# A minibinder on the strands and loops of a DUF4087 protein

A tryptophan lies on a strand of the DUF4087 domain-containing protein from Roseibium, offering its broad ring to an 83-residue minibinder. Around it are threonines, acidic side chains and a second tryptophan. Every structure and binding effect described here was computed, not measured.

Target: MDGNWKIFRAAGLSVFLTGALGSGWAAAAETRCGWIQNPTPGNWWFTDADETWTIRTQGTPWEPLGMDRIGDISAGDYRKSNGNYGYGCACAEADTSIYEGEPYITAIHSFTQIPLSRCDSDPALAQ

Starting binder: MLYRYLKERLEDVTVIVEEDDEEYGTIVVIRKDGRGRVAFQVNPDGEIIISPLLYTKKVKYPAKSPEDLAEFLVKEFRKLIRR

Backbone model:
Amino acid sequence: MDGNWKIFRAAGLSVFLTGALGSGWAAAAETRCGWIQNPTPGNWWFTDADETWTIRTQGTPWEPLGMDRIGDISAGDYRKSNGNYGYGCACAEADTSIYEGEPYITAIHSFTQIPLSRCDSDPALAQ
Amino acid sequence: MLYRYLKERLEDVTVIVEEDDEEYGTIVVIRKDGRGRVAFQVNPDGEIIISPLLYTKKVKYPAKSPEDLAEFLVKEFRKLIRR
């Protein structure tokens, strides 16, 4: 721990190899499309082709960064399953983690509710 | 209590039990890797809202004990996941 002189090494390795050449950046962010589910108050899941991700559950002090980007899914194309609660279809750019064996969404960077037909017609999302 | 009873009766599952105050009930999530998950909201009046994925099913099951509740939830979980 010889001081801060060595910390500046990250500044000199600019590989400007846009060798991915126009695509290795934002399009490579994990965009996931699937069912956005709010079947009961305070309980939220997102199901894509890979997993049913927990967004949050009632009684926990934790929720993902950007949770407010989801908005009111009942205002979009939406299917009621429990009174005014239910589910929609969406695409989101999100960070994920596995914590104690449970898959979680830890951050939501963007969220777009889309027509239910997009999820209804996707065989990877069939129930 | 409920968590332990559920884990004792199920193999290769992940279980979440989130107890709320007396007004909002208890959420129970049971997941079996590669098979899916089922969420249960157990309300104080004995209503249980069962949510396998997209649809919900409501039943009235005023359990007599946490063990009785666990046995009911396990039965429902096995029925729904065996698909």

All edits were to the binder, and each variant was built on, and compared with, the best design so far.

## The central strands and the acidic patch

Ser51→Phe replaced a small residue on the binder's fourth strand that touched target Pro39. Predicted affinity increased greatly, and the edit was kept. The ring reached target Thr40 and Trp45 as well as Pro39, probably covering nonpolar surface that serine left open.

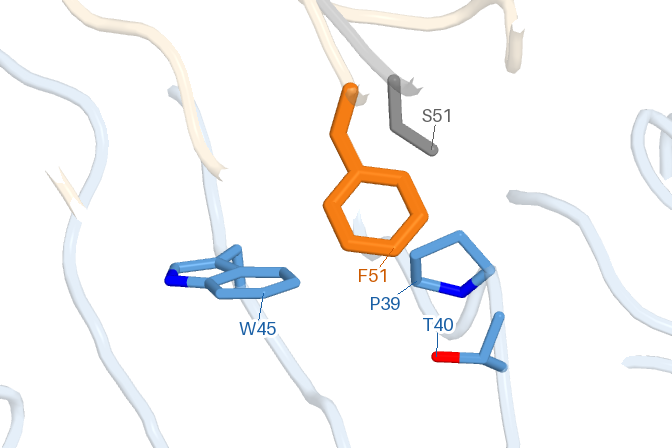
Ser51→Phe beside target Pro39, Thr40 and Trp45, with the old side chain gray, the new one orange and target residues blue. The close-ups each come from a single predicted structure, whose polar contacts are dashed; a bond that most other predictions lack is treated as absent in the text.

Arg31→Ile, on the second strand, removed salt bridges to target Glu51 and Glu102, a hydrogen bond to the Thr52 backbone and contact with Pro103. It was predicted to be strongly deleterious. No reliable binding pose emerged, plausibly because a short hydrocarbon cannot pair with acidic groups.

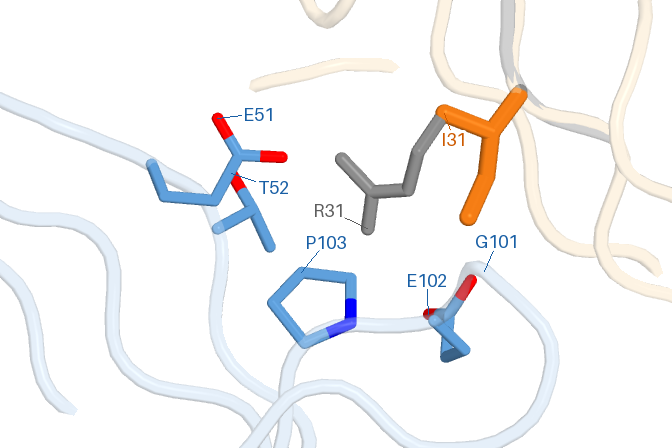
Arg31→Ile, overlaid on the earlier pose, near target Glu51, Thr52, Glu102 and Pro103.

Gln41→Lys changed a third-strand residue that rested against target Thr40 and hydrogen-bonded to it. Predicted affinity was lower. Lysine lay against target Gln58 instead, and binder Glu18 and Tyr24 lost hydrogen bonds, suggesting that the neutral amide suited this spot better.

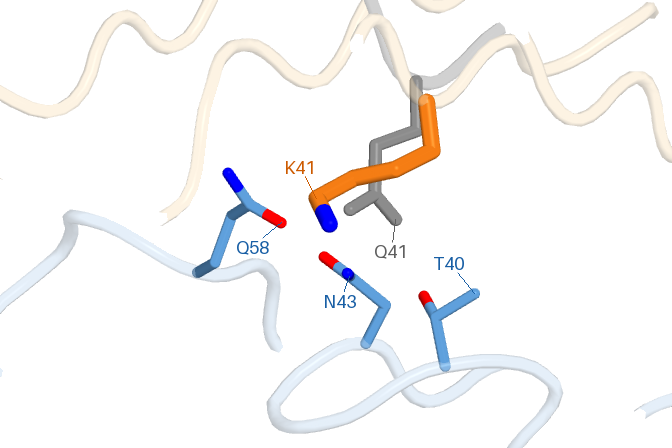
Gln41→Lys with target Thr40, Asn43 and Gln58.

Tyr24→Val, Arg31→Gln, Arg37→Asn and Leu54→Gln came together. On the target, Tyr24 had touched Gln58, Arg31 the glutamates, Arg37 both Trp45 and Thr52, and Leu54 a cluster of Trp35, Gln37, Tyr87 and Gln127. The set was predicted to impair binding severely. The binder's placement became uncertain, and no single edit could be blamed.

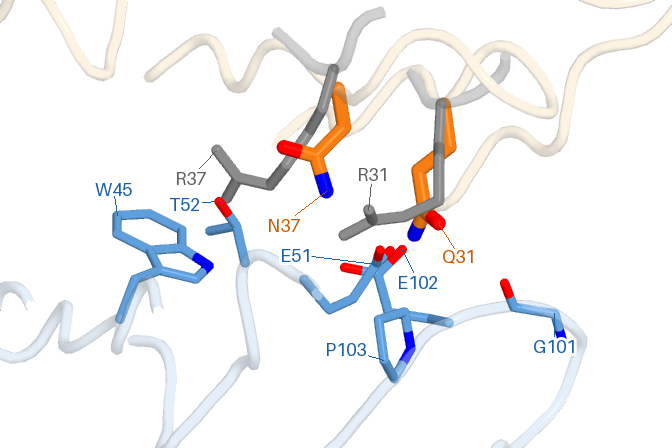
Arg31→Gln and Arg37→Asn, overlaid on the earlier pose, near target Trp45, Glu51, Thr52 and Glu102.

## The loop facing target Trp35

Leu54→Trp enlarged the loop residue that sat against target Trp35, Gln37, Tyr87 and Gln127. Predicted affinity decreased sharply. The model found no dependable pose, perhaps because a space that accommodates leucine cannot take a rigid double ring.

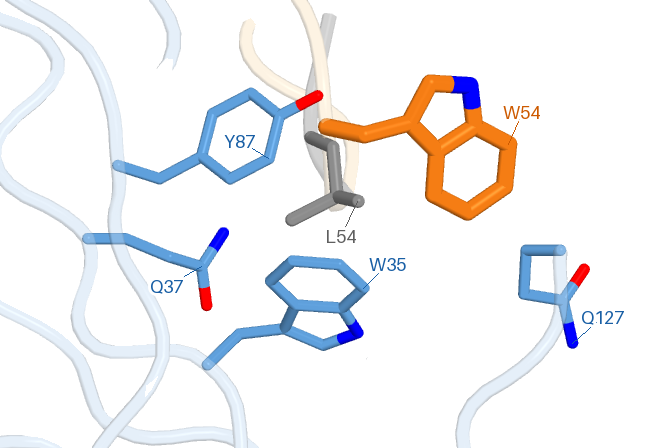
Leu54→Trp among target Trp35, Gln37, Tyr87 and Gln127.

Gly36→Lys and Leu53→Tyr paired a third-strand position lacking steady contacts with a loop residue touching target Thr47 and Gln127. The pair was predicted to boost binding and was carried forward. Tyrosine retained those contacts and hydrogen-bonded to target Trp35 and the Leu125 backbone, while its own backbone bonded to target Gln37. Lys36 made no lasting contact, so tyrosine's polar tip was the likelier cause, though it was not tested alone.

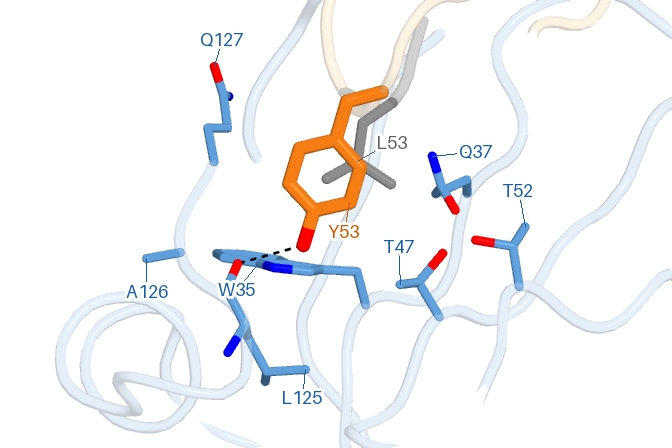
Leu53→Tyr with target Trp35, Gln37, Thr47, Leu125 and Gln127.

Pro52→Ala altered a fourth-strand residue with no steady target contact. It was predicted to be beneficial and joined the design. Alanine made no contact either, but neighboring Tyr53 now packed against target Trp35, while binder Arg35 lost a hydrogen bond to the target Ala124 backbone. Removing proline's constraint may have let the adjoining loop settle.

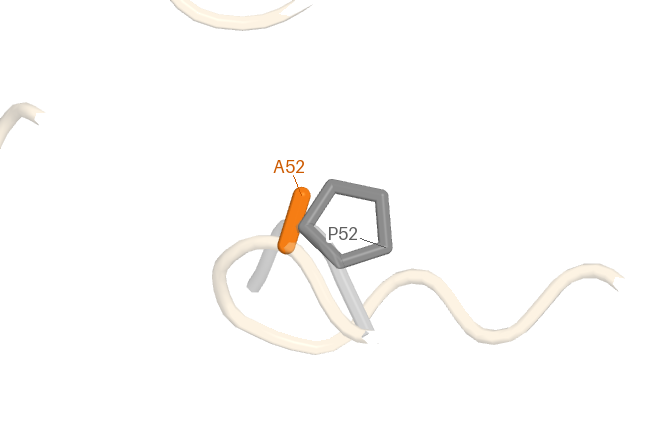
Pro52→Ala, with no target residue close enough to draw.

Ala39→Leu, Phe51→Leu, Tyr53→Trp and Leu54→Phe changed two residues touching target Trp45 and two touching target Trp35. Predicted affinity was far lower. No trustworthy pose remained. Three side chains had grown, so crowding was a possible but unproven cause.

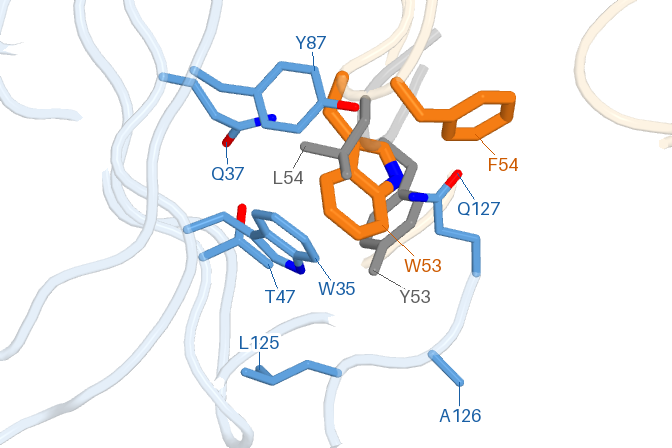
Tyr53→Trp and Leu54→Phe near target Trp35, Gln37, Thr47 and Tyr87.

## From target Thr52 to the Gln58 loop

Glu18→Ser, Gly25→Pro, Arg31→Phe and Arg37→His were combined. Glu18, on the first strand, had hydrogen-bonded to target Thr57, and loop residue Gly25 had grazed target Gln58. The arginines had met the target's glutamates and its Trp45 and Thr52, respectively. The variant was predicted to diminish binding greatly. The binder shifted, with Ser18 touching target Gln58, His37 keeping arginine's partners, and Pro25 and Phe31 making no steady contact. The lost salt bridges probably contributed.

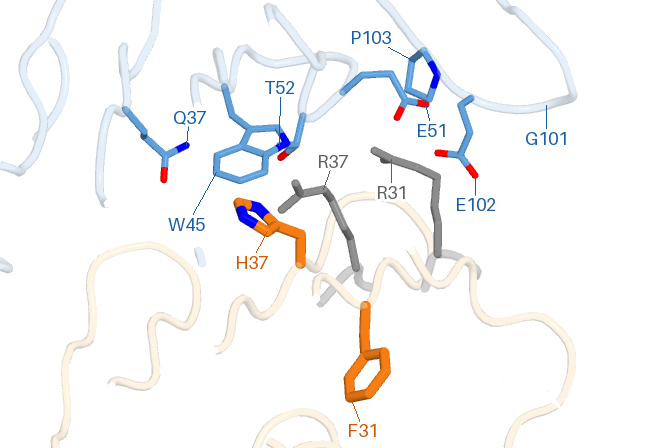
Arg37→His and Arg31→Phe near target Trp45, Glu51, Thr52 and Glu102.

Arg37→Leu alone shortened the third-strand side chain lying across target Trp45 and Thr52. Predicted affinity decreased steeply. Leucine held neither contact, and binder Ala39 also left target Trp45. Arginine's length and flat, charged end may suit the aromatic surface better.

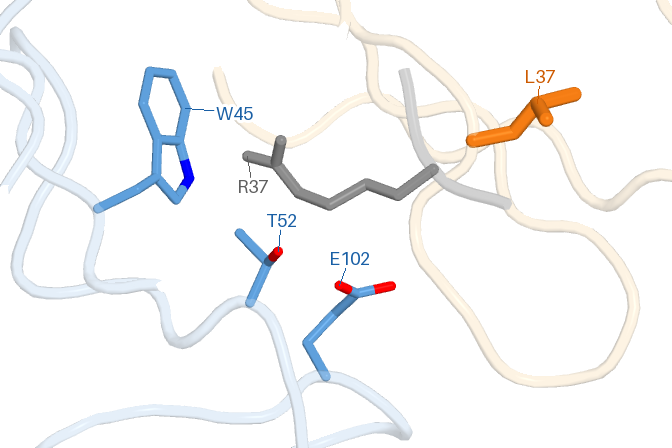
Arg37→Leu with target Trp45, Thr52 and Glu102.

Glu18→Phe, Ile27→Thr and Val29→Ile accompanied Arg37→Leu in another variant. On the target, Glu18 had bonded to Thr57, Ile27 had touched Thr57 and Gln58, Val29 had brushed Glu102, and Arg37 had covered Trp45 and Thr52. Predicted affinity was lower, though by less than with Arg37→Leu alone. Phe18 lay on target Gln58 and Gly59, Thr27 bonded to Gln58, and both Ile29 and Leu37 reached Trp45. These contacts may have partly compensated, although binder Arg31 lost its salt bridge to target Glu51.

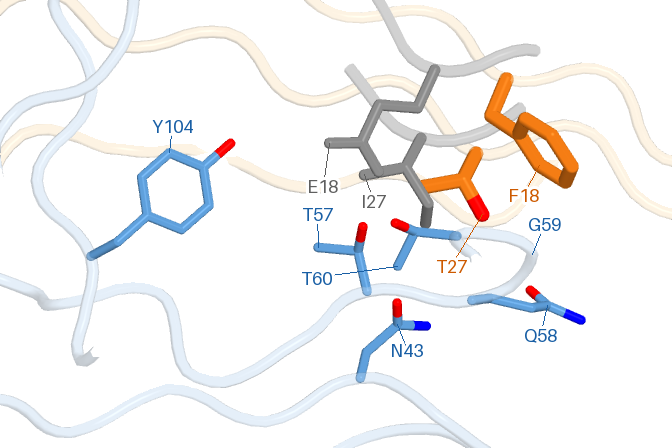
Glu18→Phe and Ile27→Thr beside target Thr57, Gln58 and Gly59.

## Across the binder's sheet and its edges

Ile27→Met, Arg31→Thr, Phe51→Leu and Tyr53→Phe altered the residues facing the target's Gln58 loop, glutamates, Pro39 patch and Trp35, respectively. They were predicted to be highly deleterious. Thr31 made no steady contact, Met27 lost target Thr57, and Leu51 lost target Thr40. Phe53 kept its packing but none of tyrosine's hydrogen bonds, as fits a role for the hydroxyl, though the Arg31 change might have sufficed.

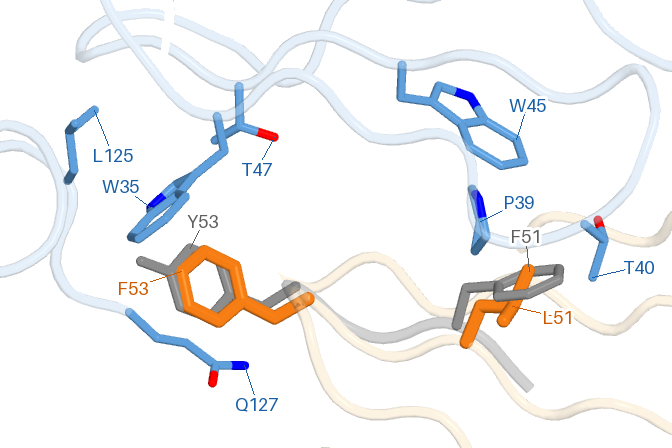
Tyr53→Phe and Phe51→Leu with target Trp35, Pro39, Thr40, Trp45 and Leu125.

Ile16→Tyr, Ile27→Asn, Phe51→Gln and Arg83→Tyr followed. Ile16 had touched target Glu102, Ile27 target Thr57 and Gln58, and Phe51 target Pro39, Thr40 and Trp45, while terminal Arg83 had no steady partner. Predicted affinity was much lower. Tyr16 only skimmed the target, Tyr83 stayed clear, and Gln51 lost target Thr40. Asn27 gained a hydrogen bond to target Asn43, apparently too little to offset the lost nonpolar packing.

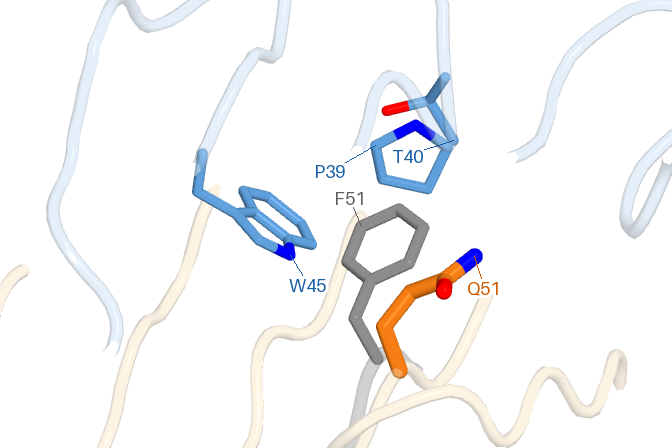
Phe51→Gln beside target Pro39, Thr40 and Trp45.

Tyr24→Leu and Leu54→Phe changed two loop residues, one touching target Gln58 and bonding to it through the backbone, the other against target Trp35, Gln37 and Tyr87. They were predicted to impair binding heavily. The pose was unresolved, consistent with a ring fitting poorly at position 54, although Tyr24→Leu may have shared responsibility.

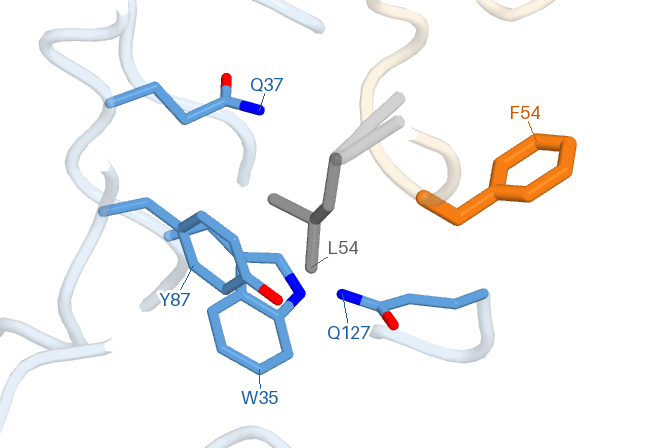
Leu54→Phe with target Trp35, Gln37, Tyr87 and Gln127.

Ile49→Leu and Arg83→Ala altered a fourth-strand residue touching target Thr40 and the contact-free terminus. The pair was predicted to be neutral and was not kept. Leu49 only brushed target Thr40 and Asn82, and Ala83 had no steady partner, suggesting that both positions were peripheral.

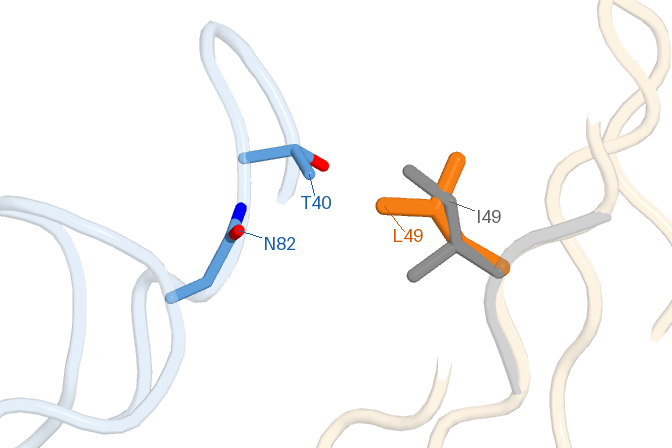
Ile49→Leu near target Thr40 and Asn82.

Thr14→Val, Tyr53→Pro, Leu54→Phe and Arg83→Tyr changed a first-strand contact with target Gly101, both residues facing target Trp35, and the free terminus. Predicted affinity decreased drastically. No convincing pose was found. Proline lacks tyrosine's hydroxyl and backbone NH, but the ring at position 54 was an equally plausible cause.

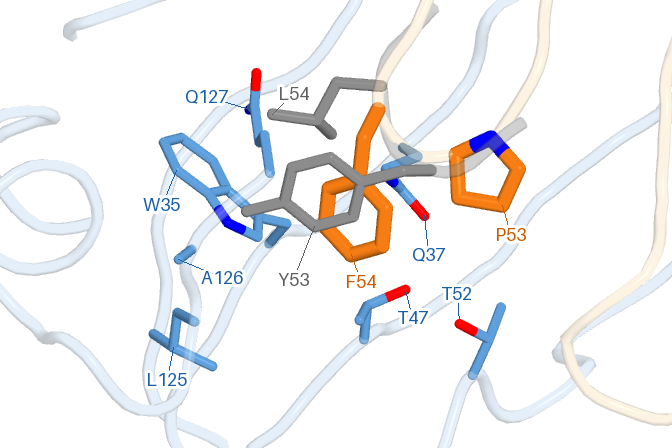
Tyr53→Pro and Leu54→Phe near target Trp35, Gln37, Thr47 and Leu125.

Glu18→Thr, Val29→Arg, Gly34→Ala and Thr56→Val came as a group. Glu18 had bonded to target Thr57, while the others had only grazed the target: Val29 at Glu102, Gly34 at Glu51, and Thr56 at Pro39, Ser81 and Asn82. The group was predicted to improve binding and was kept. Arg29, on the second strand, formed a salt bridge with target Glu102, hydrogen-bonded to Thr54 and Tyr104, and lay against Trp45 and Thr57. Binder Arg31 gave up target Glu102 but kept Glu51, and binder Arg37 left target Trp45. Thr18 packed against target Gly59, Ala34 against Glu51, and Val56 against Ser81 and Asn82. Giving each glutamate its own arginine may have helped, but no edit was isolated.

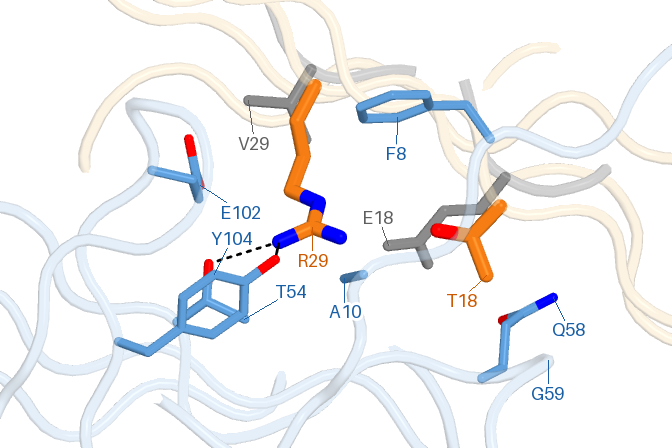
Val29→Arg and Glu18→Thr near target Thr54, Gln58, Gly59, Glu102 and Tyr104.

## The assembled interface

That variant was the best overall, with a confidently modelled interface and far higher predicted affinity than the start. It carried Glu18→Thr, Val29→Arg, Gly34→Ala, Gly36→Lys, Ser51→Phe, Pro52→Ala, Leu53→Tyr and Thr56→Val.

Final binder: MLYRYLKERLEDVTVIVTEDDEEYGTIVRIRKDARKRVAFQVNPDGEIIIFAYLYVKKVKYPAKSPEDLAEFLVKEFRKLIRR

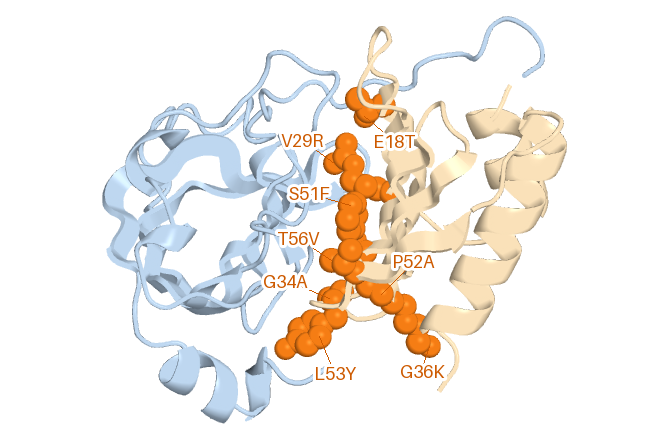
The final complex, with the target pale blue, the binder pale orange and side chains that differ from the start as orange spheres.

## What this target wants

The predictions favored phenylalanine at binder position 51, covering target Pro39, Thr40 and Trp45. They favored arginine at 31 for the acidic patch and at 37 beside target Thr52, and, on evidence from a combined edit, at 29 for target Glu102. Glutamine at 41 suited target Thr40 better than lysine did.

Near target Trp35, the preferred arrangement was alanine at binder position 52, tyrosine at 53 to supply both packing and hydrogen bonds, and leucine at 54. The clearest things to avoid were replacing Arg31 or Arg37 with uncharged residues and replacing Leu54 with an aromatic ring, since every variant that did so had lower predicted affinity.